Student: The target is the putative monooxygenase YcnE from Acetobacteraceae: MTEQPITVIATIRVRPDHEKAAIAAIHDCVKASRLEKTNISYQCHRDVSDPAVFVFVERWASPEALSEHETTPHFRAMADVFRTALAEPLHVRITREI

The starting nanobody, numbered sequentially along its chain, is: AVQLQASGGGFVQPGGSLRLSCAASGFTISEYSMGWFRQAPGKEREFVSYIRRIDGKTYYEDSVKGRFTISRDNSKNTVYLQMNSLRAEDTATYYCAANLLLRPTLDTVDYWGQGTQVTVSS

Predicted complex (target, then binder):
Amino acid sequence: MTEQPITVIATIRVRPDHEKAAIAAIHDCVKASRLEKTNISYQCHRDVSDPAVFVFVERWASPEALSEHETTPHFRAMADVFRTALAEPLHVRITREI
Amino acid sequence: AVQLQASGGGFVQPGGSLRLSCAASGFTISEYSMGWFRQAPGKEREFVSYIRRIDGKTYYEDSVKGRFTISRDNSKNTVYLQMNSLRAEDTATYYCAANLLLRPTLDTVDYWGQGTQVTVSS
């Protein structure tokens, strides 16, 4: 059985007074996530029209790889910052290329 | 605002059945892995069951396999736990949980419900 990669698109809206902390946590998480054996790519982009909005574009070798990522210290550290830094709940799509 | 409202707990004799419900508001349950945890007095909260968001696969803690069934009704935005053949050791507060990604654990759960009490006693 061939494992199939997945693409994760996650959108956040950051509270204005938490932007520095959120960006720092994102940078740390991006760097560490790219070192995970099963990570294909991991990026976070700022929306060009709304500076409070950021979009993660992640590719993982399998759904199981994403589950492993969720348990890492760097993911947990970013999630802890997001508990106070986000203005609304995270929005996540877990997708495959058509 | 995100809320998870668990209900359906109660008193039941050993061998009996209960069906727990967890109604979600503020988010769409099909976009989350939904699960149940339980906590008996004096013990740590433990995993019971979950249904995975991407494919609806179900997972169970070994002691409840074959007795408990998790399901969801997306049109009602509600998750269920059918509990059959109940035993004294199933006595606990049951919490429903939501995880944005794939696998809810004590460390990865994003939203917790308030819990509903299940008491199994002769």
């Amino acid at each position: 059985m061939t494992e199939q990669p997945i693409t994760v698109i996650a959108t956040i809206r950051v509270r204005p007074d938490h932007e520095k902390a959120a960006i720092a946590a994102i940078h740390d998480c991006v760097k560490a996530s790219r070192l995970e054996k099963t990570n294909i790519s991991y990026q976070c982009h700022r929306d060009v029209s709304d500076p409070a909005v950021f979009v993660f574009v992640e590719r993982w070798a399998s759904p199981e790889a994403l589950s492993e990522h969720e348990t890492t210290p760097h993911f947990r550290a970013m999630a802890d910052v997001f508990r106070t830094a986000l203005a609304e709940p995270l929005h996540v799509r877990i997708t495959r290329e058509i | 605002a995100v809320q998870l409202q668990a209900s359906g707990g109660g008193f039941v004799q050993p061998g009996g059945s209960l069906r727990l419900s967890c109604a979600a508001s503020g988010f769409t349950i099909s976009e989350y892995s939904m699960g149940w945890f339980r906590q008996a007095p004096g013990k740590e909260r433990e995993f019971v069951s979950y249904i995975r968001r991407i494919d609806g696969k179900t997972y169970y803690e070994d002691s409840v396999k074959g007795r408990f069934t998790i399901s969801r009704d997306n049109s009602k935005n509600t998750v269920y736990l059918q509990m059959n053949s109940l035993r004294a050791e199933d006595t606990a507060t049951y919490y429903c949980a939501a995880n944005l990604l794939l696998r809810p654990t004590l460390d990865t759960v994003d939203y917790w419900g308030q819990g509903t009490q299940v008491t199994v006693s002769s």

Tutor: The structures and binding outcomes here are all predicted rather than measured.

Student: Do L to S at position 100 and T to D at position 108, both in the binder's CDR3, make it a weaker binder?

Tutor: Not weaker; predicted to be stronger, in fact. L100 lies against target L90 and V92, while the smaller serine keeps the V92 contact and hydrogen-bonds to the L90 backbone. Position 108 trades contact with target E70 for a salt bridge to R76. Binder L102 and R103 also reach target S67 and T71, respectively, though binder D55 nears the similarly charged target E64. Neither substitution can take sole credit, and both carry forward.

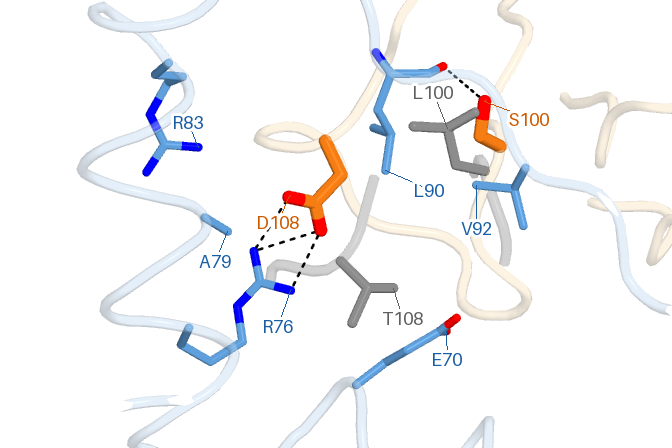
L to S at position 100 and T to D at position 108, with old side chains gray, new ones orange, and target residues including E70, R76, L90 and V92 blue. Only one of the repeated predictions is pictured each time, with dashes for its possible hydrogen bonds; a bond that most other predictions lack is treated as absent in the text.

Student: If we introduce S to H at position 100, should we expect improvement?

Tutor: No, expect no meaningful change. Histidine gives up the hydrogen bond but rests against target L90 and V92, which may compensate. Serine stays.

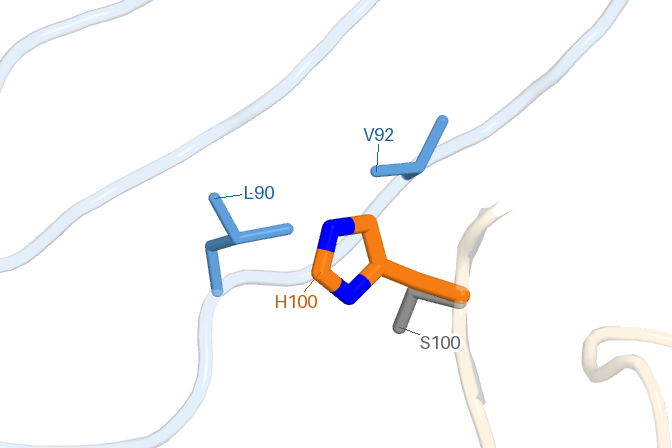
S to H at position 100, beside target L90 and V92.

Student: What does Y to F at position 32, in CDR1, do to affinity?

Tutor: It leaves predicted affinity about the same. Tyrosine only grazes target H91, and phenylalanine has no consistent contact, so the hydroxyl seems to matter little. Binder D55 no longer sits near target E64, without evident benefit. Tyrosine stays.

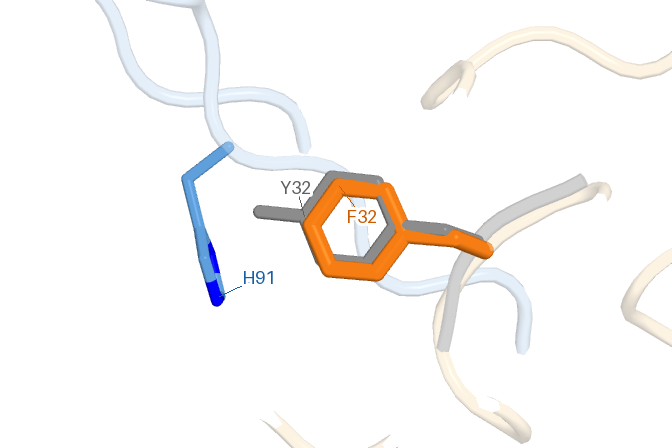
Y to F at position 32, beside target H91.

Student: Would S to T at position 100 tighten or loosen the grip?

Tutor: Loosen it, in this prediction. Threonine still touches target V92 but loses the hydrogen bond to the L90 backbone, with nothing in exchange. Its extra methyl group may change how the hydroxyl sits in this design.

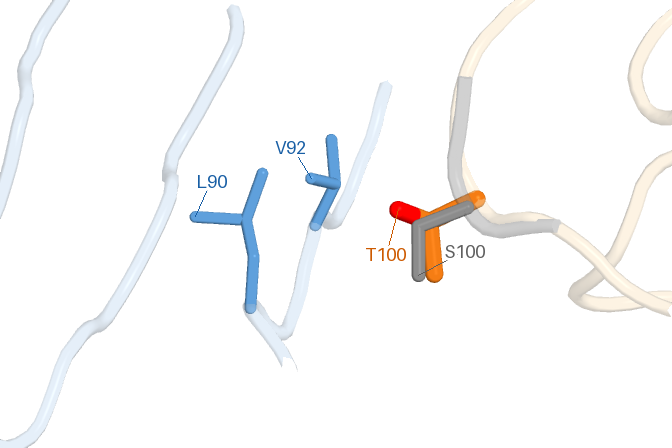
S to T at position 100, near target L90 and V92.

Student: Gain, loss or no change from S to R at position 100?

Tutor: A large predicted loss. The binder can no longer be placed reliably on the target. A long, charged arginine probably fits poorly where serine nestles against target L90 and V92.

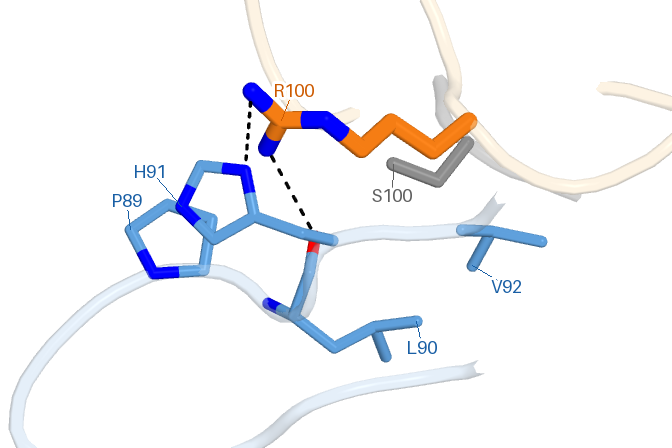
S to R at position 100, with target P89, L90, H91 and V92.

Student: Do R to N at position 52, in CDR2, and L to Q at position 102, in CDR3, weaken the binder?

Tutor: Yes, it is predicted to be far weaker, with no dependable bound arrangement. In the best design so far, R52 forms a salt bridge with target E64, and L102 lies against target L66, S67 and I94. Removing the charge or putting a polar amide on that largely hydrophobic patch could each hurt, and this design cannot separate them.

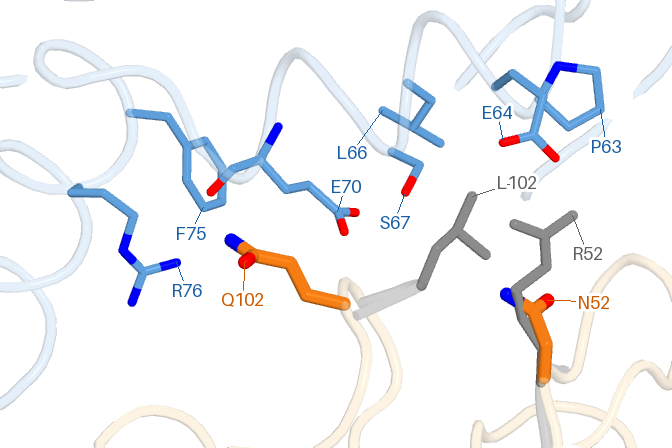
R to N at position 52 and L to Q at position 102, overlaid on the earlier design's pose, near target E64, L66 and S67.

Student: Should we expect L to D at position 101 to improve the binder?

Tutor: No, expect a steep decline. Leucine sits against target E70 and F75, whereas aspartate leaves the binder's placement uncertain. It likely removes hydrophobic cover from the aromatic ring while bringing a negative charge next to the glutamate.

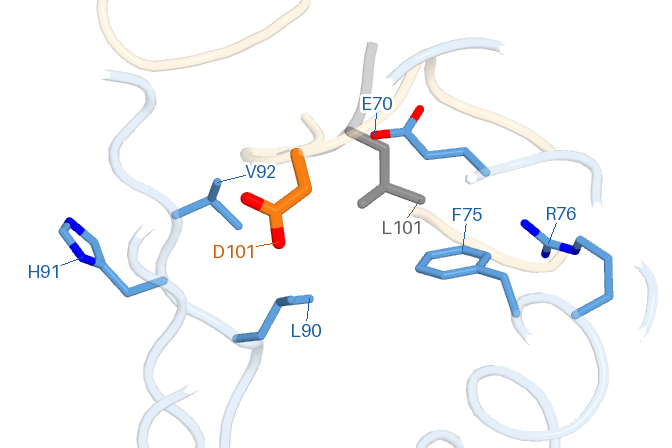
L to D at position 101, overlaid on the earlier design's pose, near target E70 and F75.

Student: What do I to W at position 54 and R to S at position 103 do to affinity?

Tutor: They reduce predicted affinity. In CDR2, isoleucine touches target P63 and I94, but the bulkier tryptophan reaches only P63. In CDR3, serine keeps the backbone hydrogen bond to target E70 but loses arginine's contact with T71. Binder K57 also loses its salt bridge to target E64, although binder L102 gains contact with E70. Either substitution could be responsible.

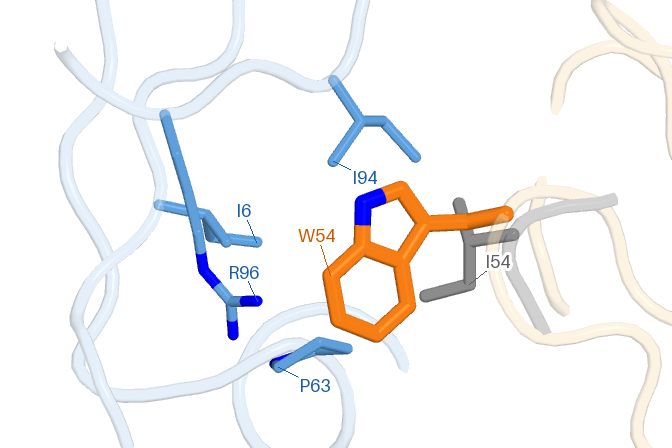
I to W at position 54, with target I6, P63, I94 and R96.

Student: Would D to G at position 108 tighten or loosen the grip?

Tutor: Loosen it, as modelled. Glycine has no side chain to pair with target R76, and a new hydrogen bond from binder R103 to target S67 does not make up the difference. This suggests that the aspartate's salt bridge contributes in its own right.

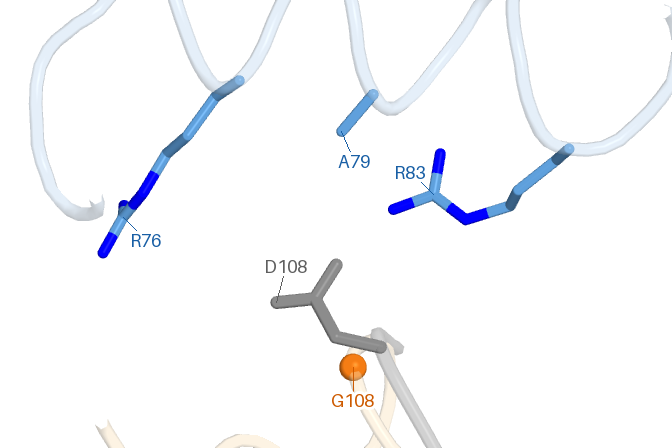
D to G at position 108, with target R76, A79 and R83.

Student: Gain, loss or no change from P to L at position 104?

Tutor: A large predicted gain. Neither residue makes lasting contact with the target, and the only addition is a hydrogen bond from binder R103 to target S67. That bond also appears in the weaker design with G108, so contacts alone do not explain the result. Removing proline's backbone constraint may let CDR3 settle better. L104 joins S100 and D108 in the best design so far.

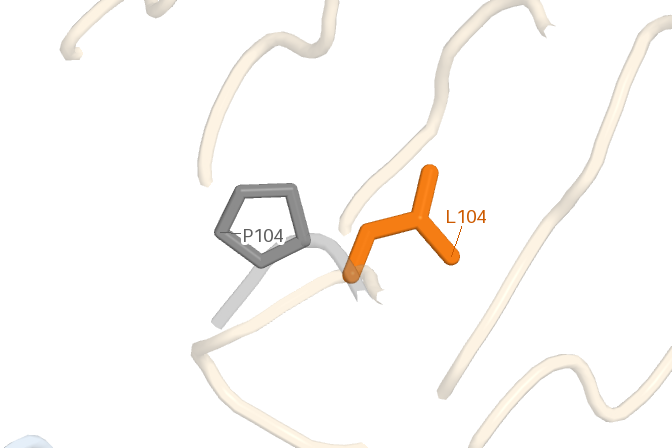
P to L at position 104, with no target residue close enough to draw.

Student: Does R to E at position 52 make this a weaker binder?

Tutor: Yes, a weaker one by prediction. The salt bridge to target E64 disappears, and glutamate merely brushes target S67. An acidic side chain presumably suits this spot poorly because E64 is also negative.

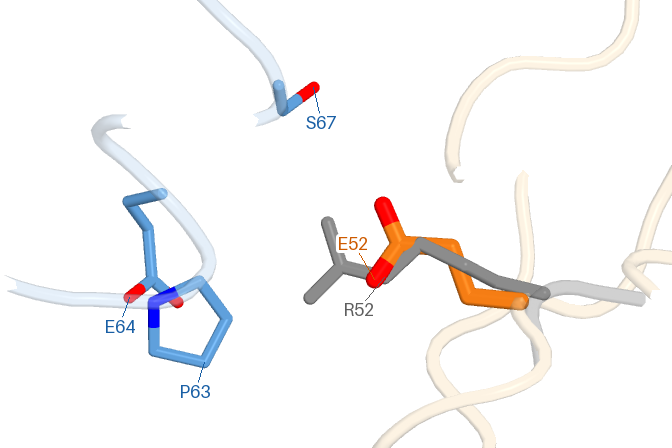
R to E at position 52, with target P63, E64 and S67.

Student: If we introduce S to R at position 100 with L to Y at position 102, should we expect improvement?

Tutor: No, expect a severe decline. No convincing complex emerges to replace the one where S100 meets target L90 and V92 and L102 covers target P63, L66, S67 and I94. Arginine at position 100 is already damaging alone, so this says little about tyrosine.

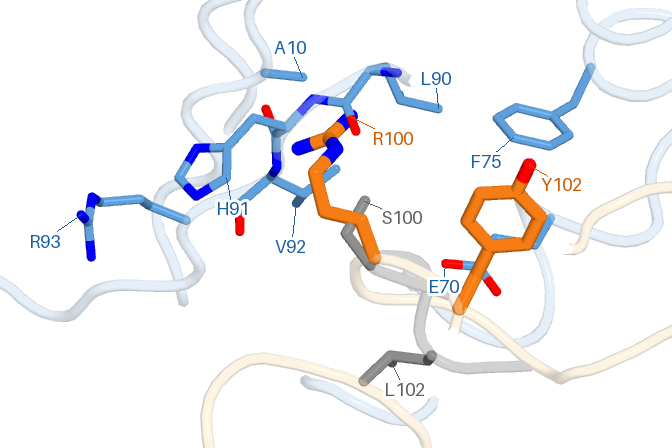
S to R at position 100 and L to Y at position 102, overlaid on the earlier design's pose, near target E70, F75, L90 and V92.

Student: What do N to T at position 99 and S to N at position 100 do to affinity?

Tutor: They leave computed affinity essentially alone. Position 99 has no persistent target contact either way. N100 still touches target V92 and hydrogen-bonds to its backbone instead of L90's, apparently a fair exchange, while binder Y111 loses contact with target P89. Neither substitution is kept.

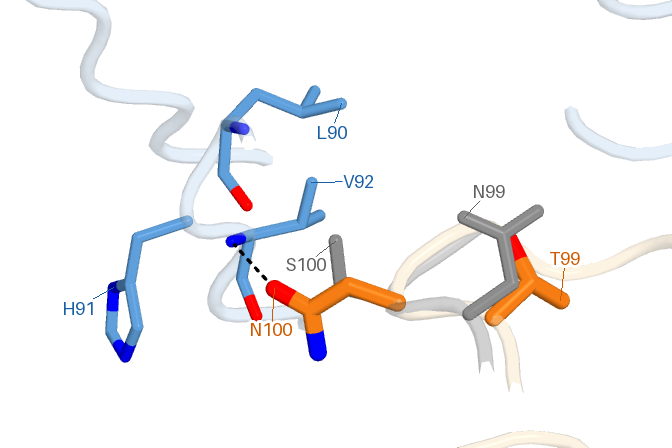
N to T at position 99 and S to N at position 100, with target L90, H91 and V92.

Student: With L104 now present, would S to T at position 100 tighten or loosen the grip?

Tutor: Neither, the prediction suggests. This time threonine lies against target H91 and V92 and replaces the lost L90 hydrogen bond with one to the V92 backbone. That may explain why it escapes the earlier penalty. A substitution's effect can depend on the surrounding loop. Serine remains.

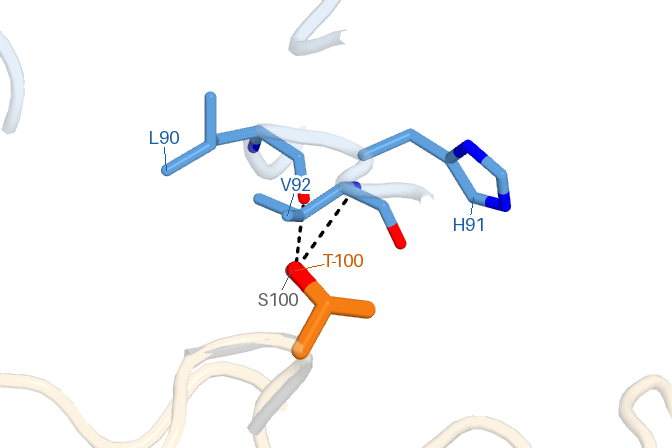
S to T at position 100, with target L90, H91 and V92.

Student: Gain, loss or no change from L to I at position 101 with R to K at position 103?

Tutor: A large computed loss. Isoleucine still contacts target E70 and F75. Lysine keeps the backbone bond to target E70 and touches E70 and T71, but lacks arginine's hydrogen bonds to the side chain and backbone of S67. Binder L102 also trades target P63 for E70. Both substitutions look conservative, and this design alone cannot divide the cost between them.

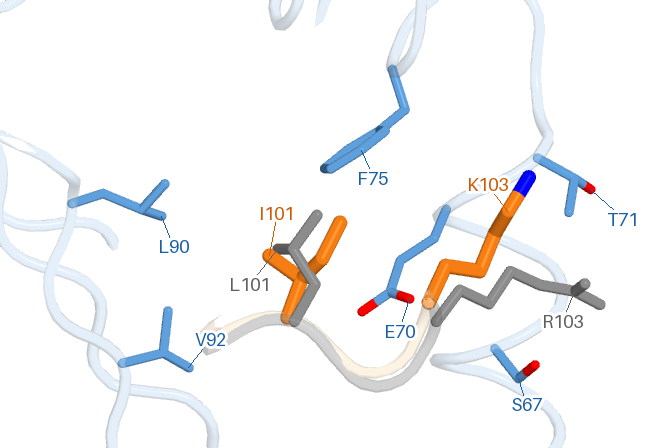
L to I at position 101 and R to K at position 103, near target S67, E70, T71 and F75.

Student: Does R to K at position 103 weaken the binder by itself?

Tutor: Yes, it is predicted to be weaker. Lysine retains only the backbone bond to target E70, losing S67 and T71. Since the charge is unchanged, arginine's reach and hydrogen-bonding guanidinium group probably matter. The decline is smaller than for the pair, suggesting that isoleucine at position 101 adds a cost there.

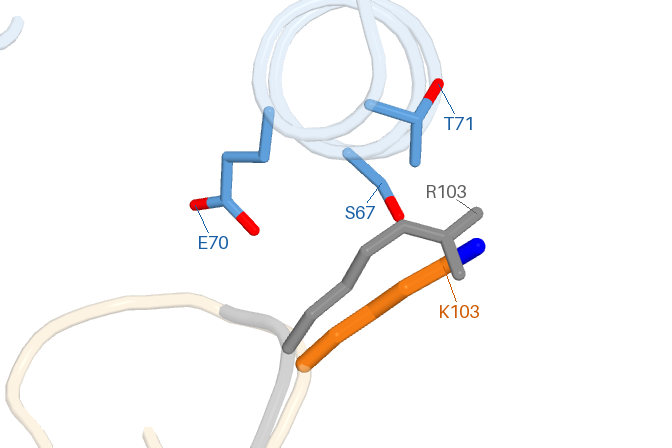
R to K at position 103, with target S67, E70 and T71.

Student: Should we expect improvement from L to I at position 102?

Tutor: No, expect no meaningful change. Isoleucine keeps contact with target P63, L66 and S67 and the backbone bond to E70, while leaning on E70 instead of I94. This patch seems to accept either aliphatic shape. Leucine stays.

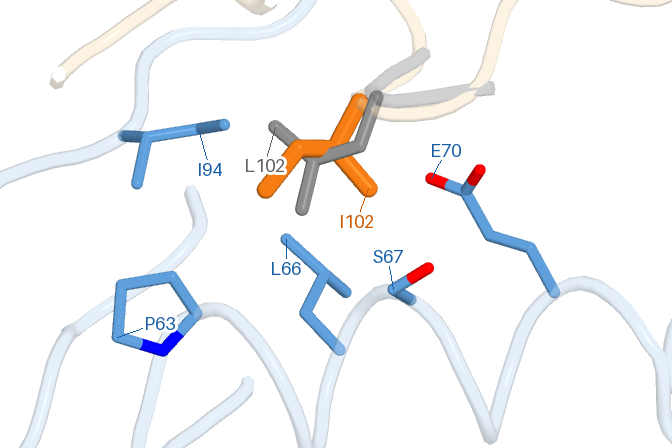
L to I at position 102, with target P63, L66, S67, E70 and I94.

Student: What do R to T at position 52 and L to H at position 102 do to affinity?

Tutor: They sharply reduce predicted affinity. Threonine loses the salt bridge to target E64. Histidine keeps most of leucine's contacts and hydrogen-bonds to target S67, but leaves I94. Neighbouring binder residues suffer too: K57 loses its salt bridge to target E64, L101 its contact with E70, and R103 its bond to the S67 side chain. The damage cannot be assigned to either substitution alone.

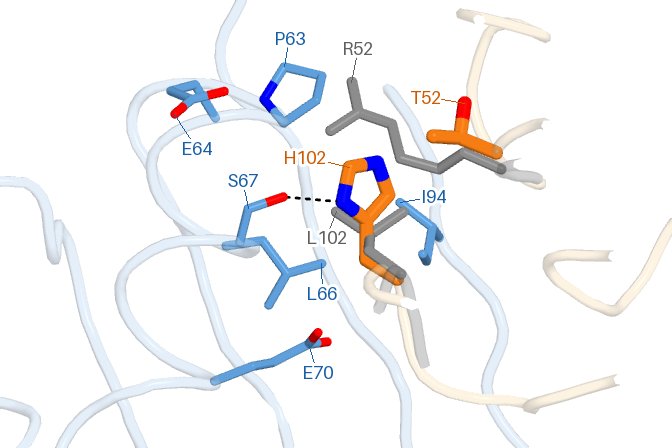
R to T at position 52 and L to H at position 102, near target E64, L66, S67 and I94.

Student: Would R to Y at position 52 and D to Y at position 108 tighten or loosen the grip?

Tutor: Loosen it, by prediction. Salt bridges to target E64 and R76 give way to Y52 skimming target P63 and S67 and Y108 resting on target A79. Binder K57 loses target E64, L102 loses target P63, and S100 shifts its hydrogen bond from target L90 to V92. Aromatic bulk seems a poor replacement for these charge pairs, taken together.

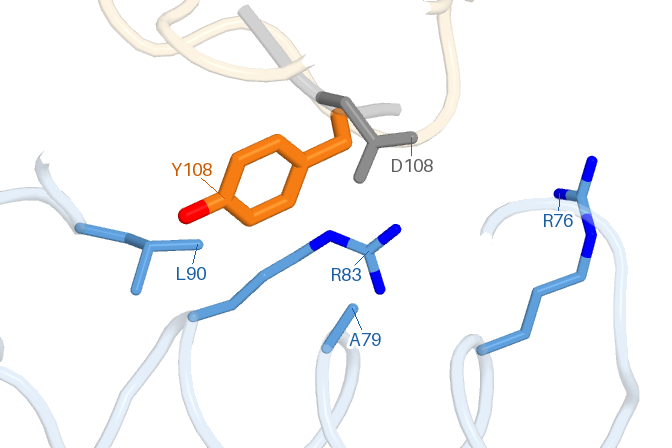
D to Y at position 108, with target R76, A79, R83 and L90.

Student: Which design is best overall?

Tutor: The one combining L to S at position 100, P to L at position 104 and T to D at position 108. It is predicted to bind far better than the start, with moderate confidence in the modelled interface.

Its sequence is: AVQLQASGGGFVQPGGSLRLSCAASGFTISEYSMGWFRQAPGKEREFVSYIRRIDGKTYYEDSVKGRFTISRDNSKNTVYLQMNSLRAEDTATYYCAANSLLRLTLDDVDYWGQGTQVTVSS

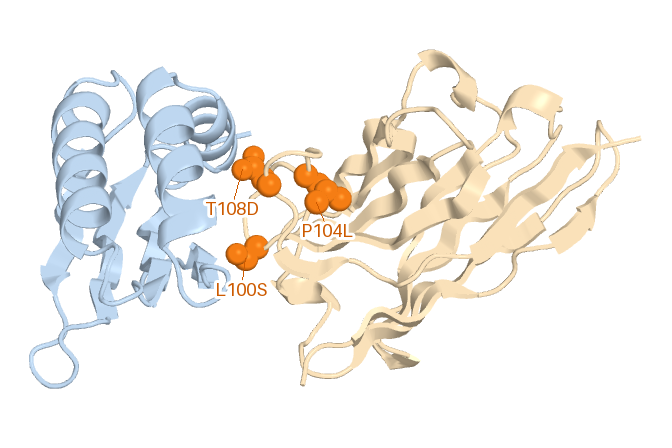
The whole final complex, with the target pale blue, the binder pale orange, and side chains that differ from the start as orange spheres.

Student: What does this target want from a binder?

Tutor: The predictions favor a hydrophobic centre in CDR3: leucine at position 101 against target E70 and F75, and leucine or isoleucine at 102 against target P63 and L66. Around it, they favor arginine at 103 to hydrogen-bond with target S67, aspartate at 108 facing target R76, and arginine at 52 facing target E64 alongside binder K57. Binder I54 covers target P63 and I94. Binder E31 pairs with target R93 and binder R53 bonds to the target's V92 backbone, though neither is varied here.

Serine suits position 100, with histidine, asparagine and threonine tolerated in particular settings. Leucine is strongly favored over proline at 104, despite sitting away from the target.

The predictions argue against arginine at 100, an acid at 52 or 101, lysine at 103 and glycine at 108. Polar or aromatic residues at 102, isoleucine at 101 and tryptophan at 54 also look risky, though that evidence comes only from paired substitutions.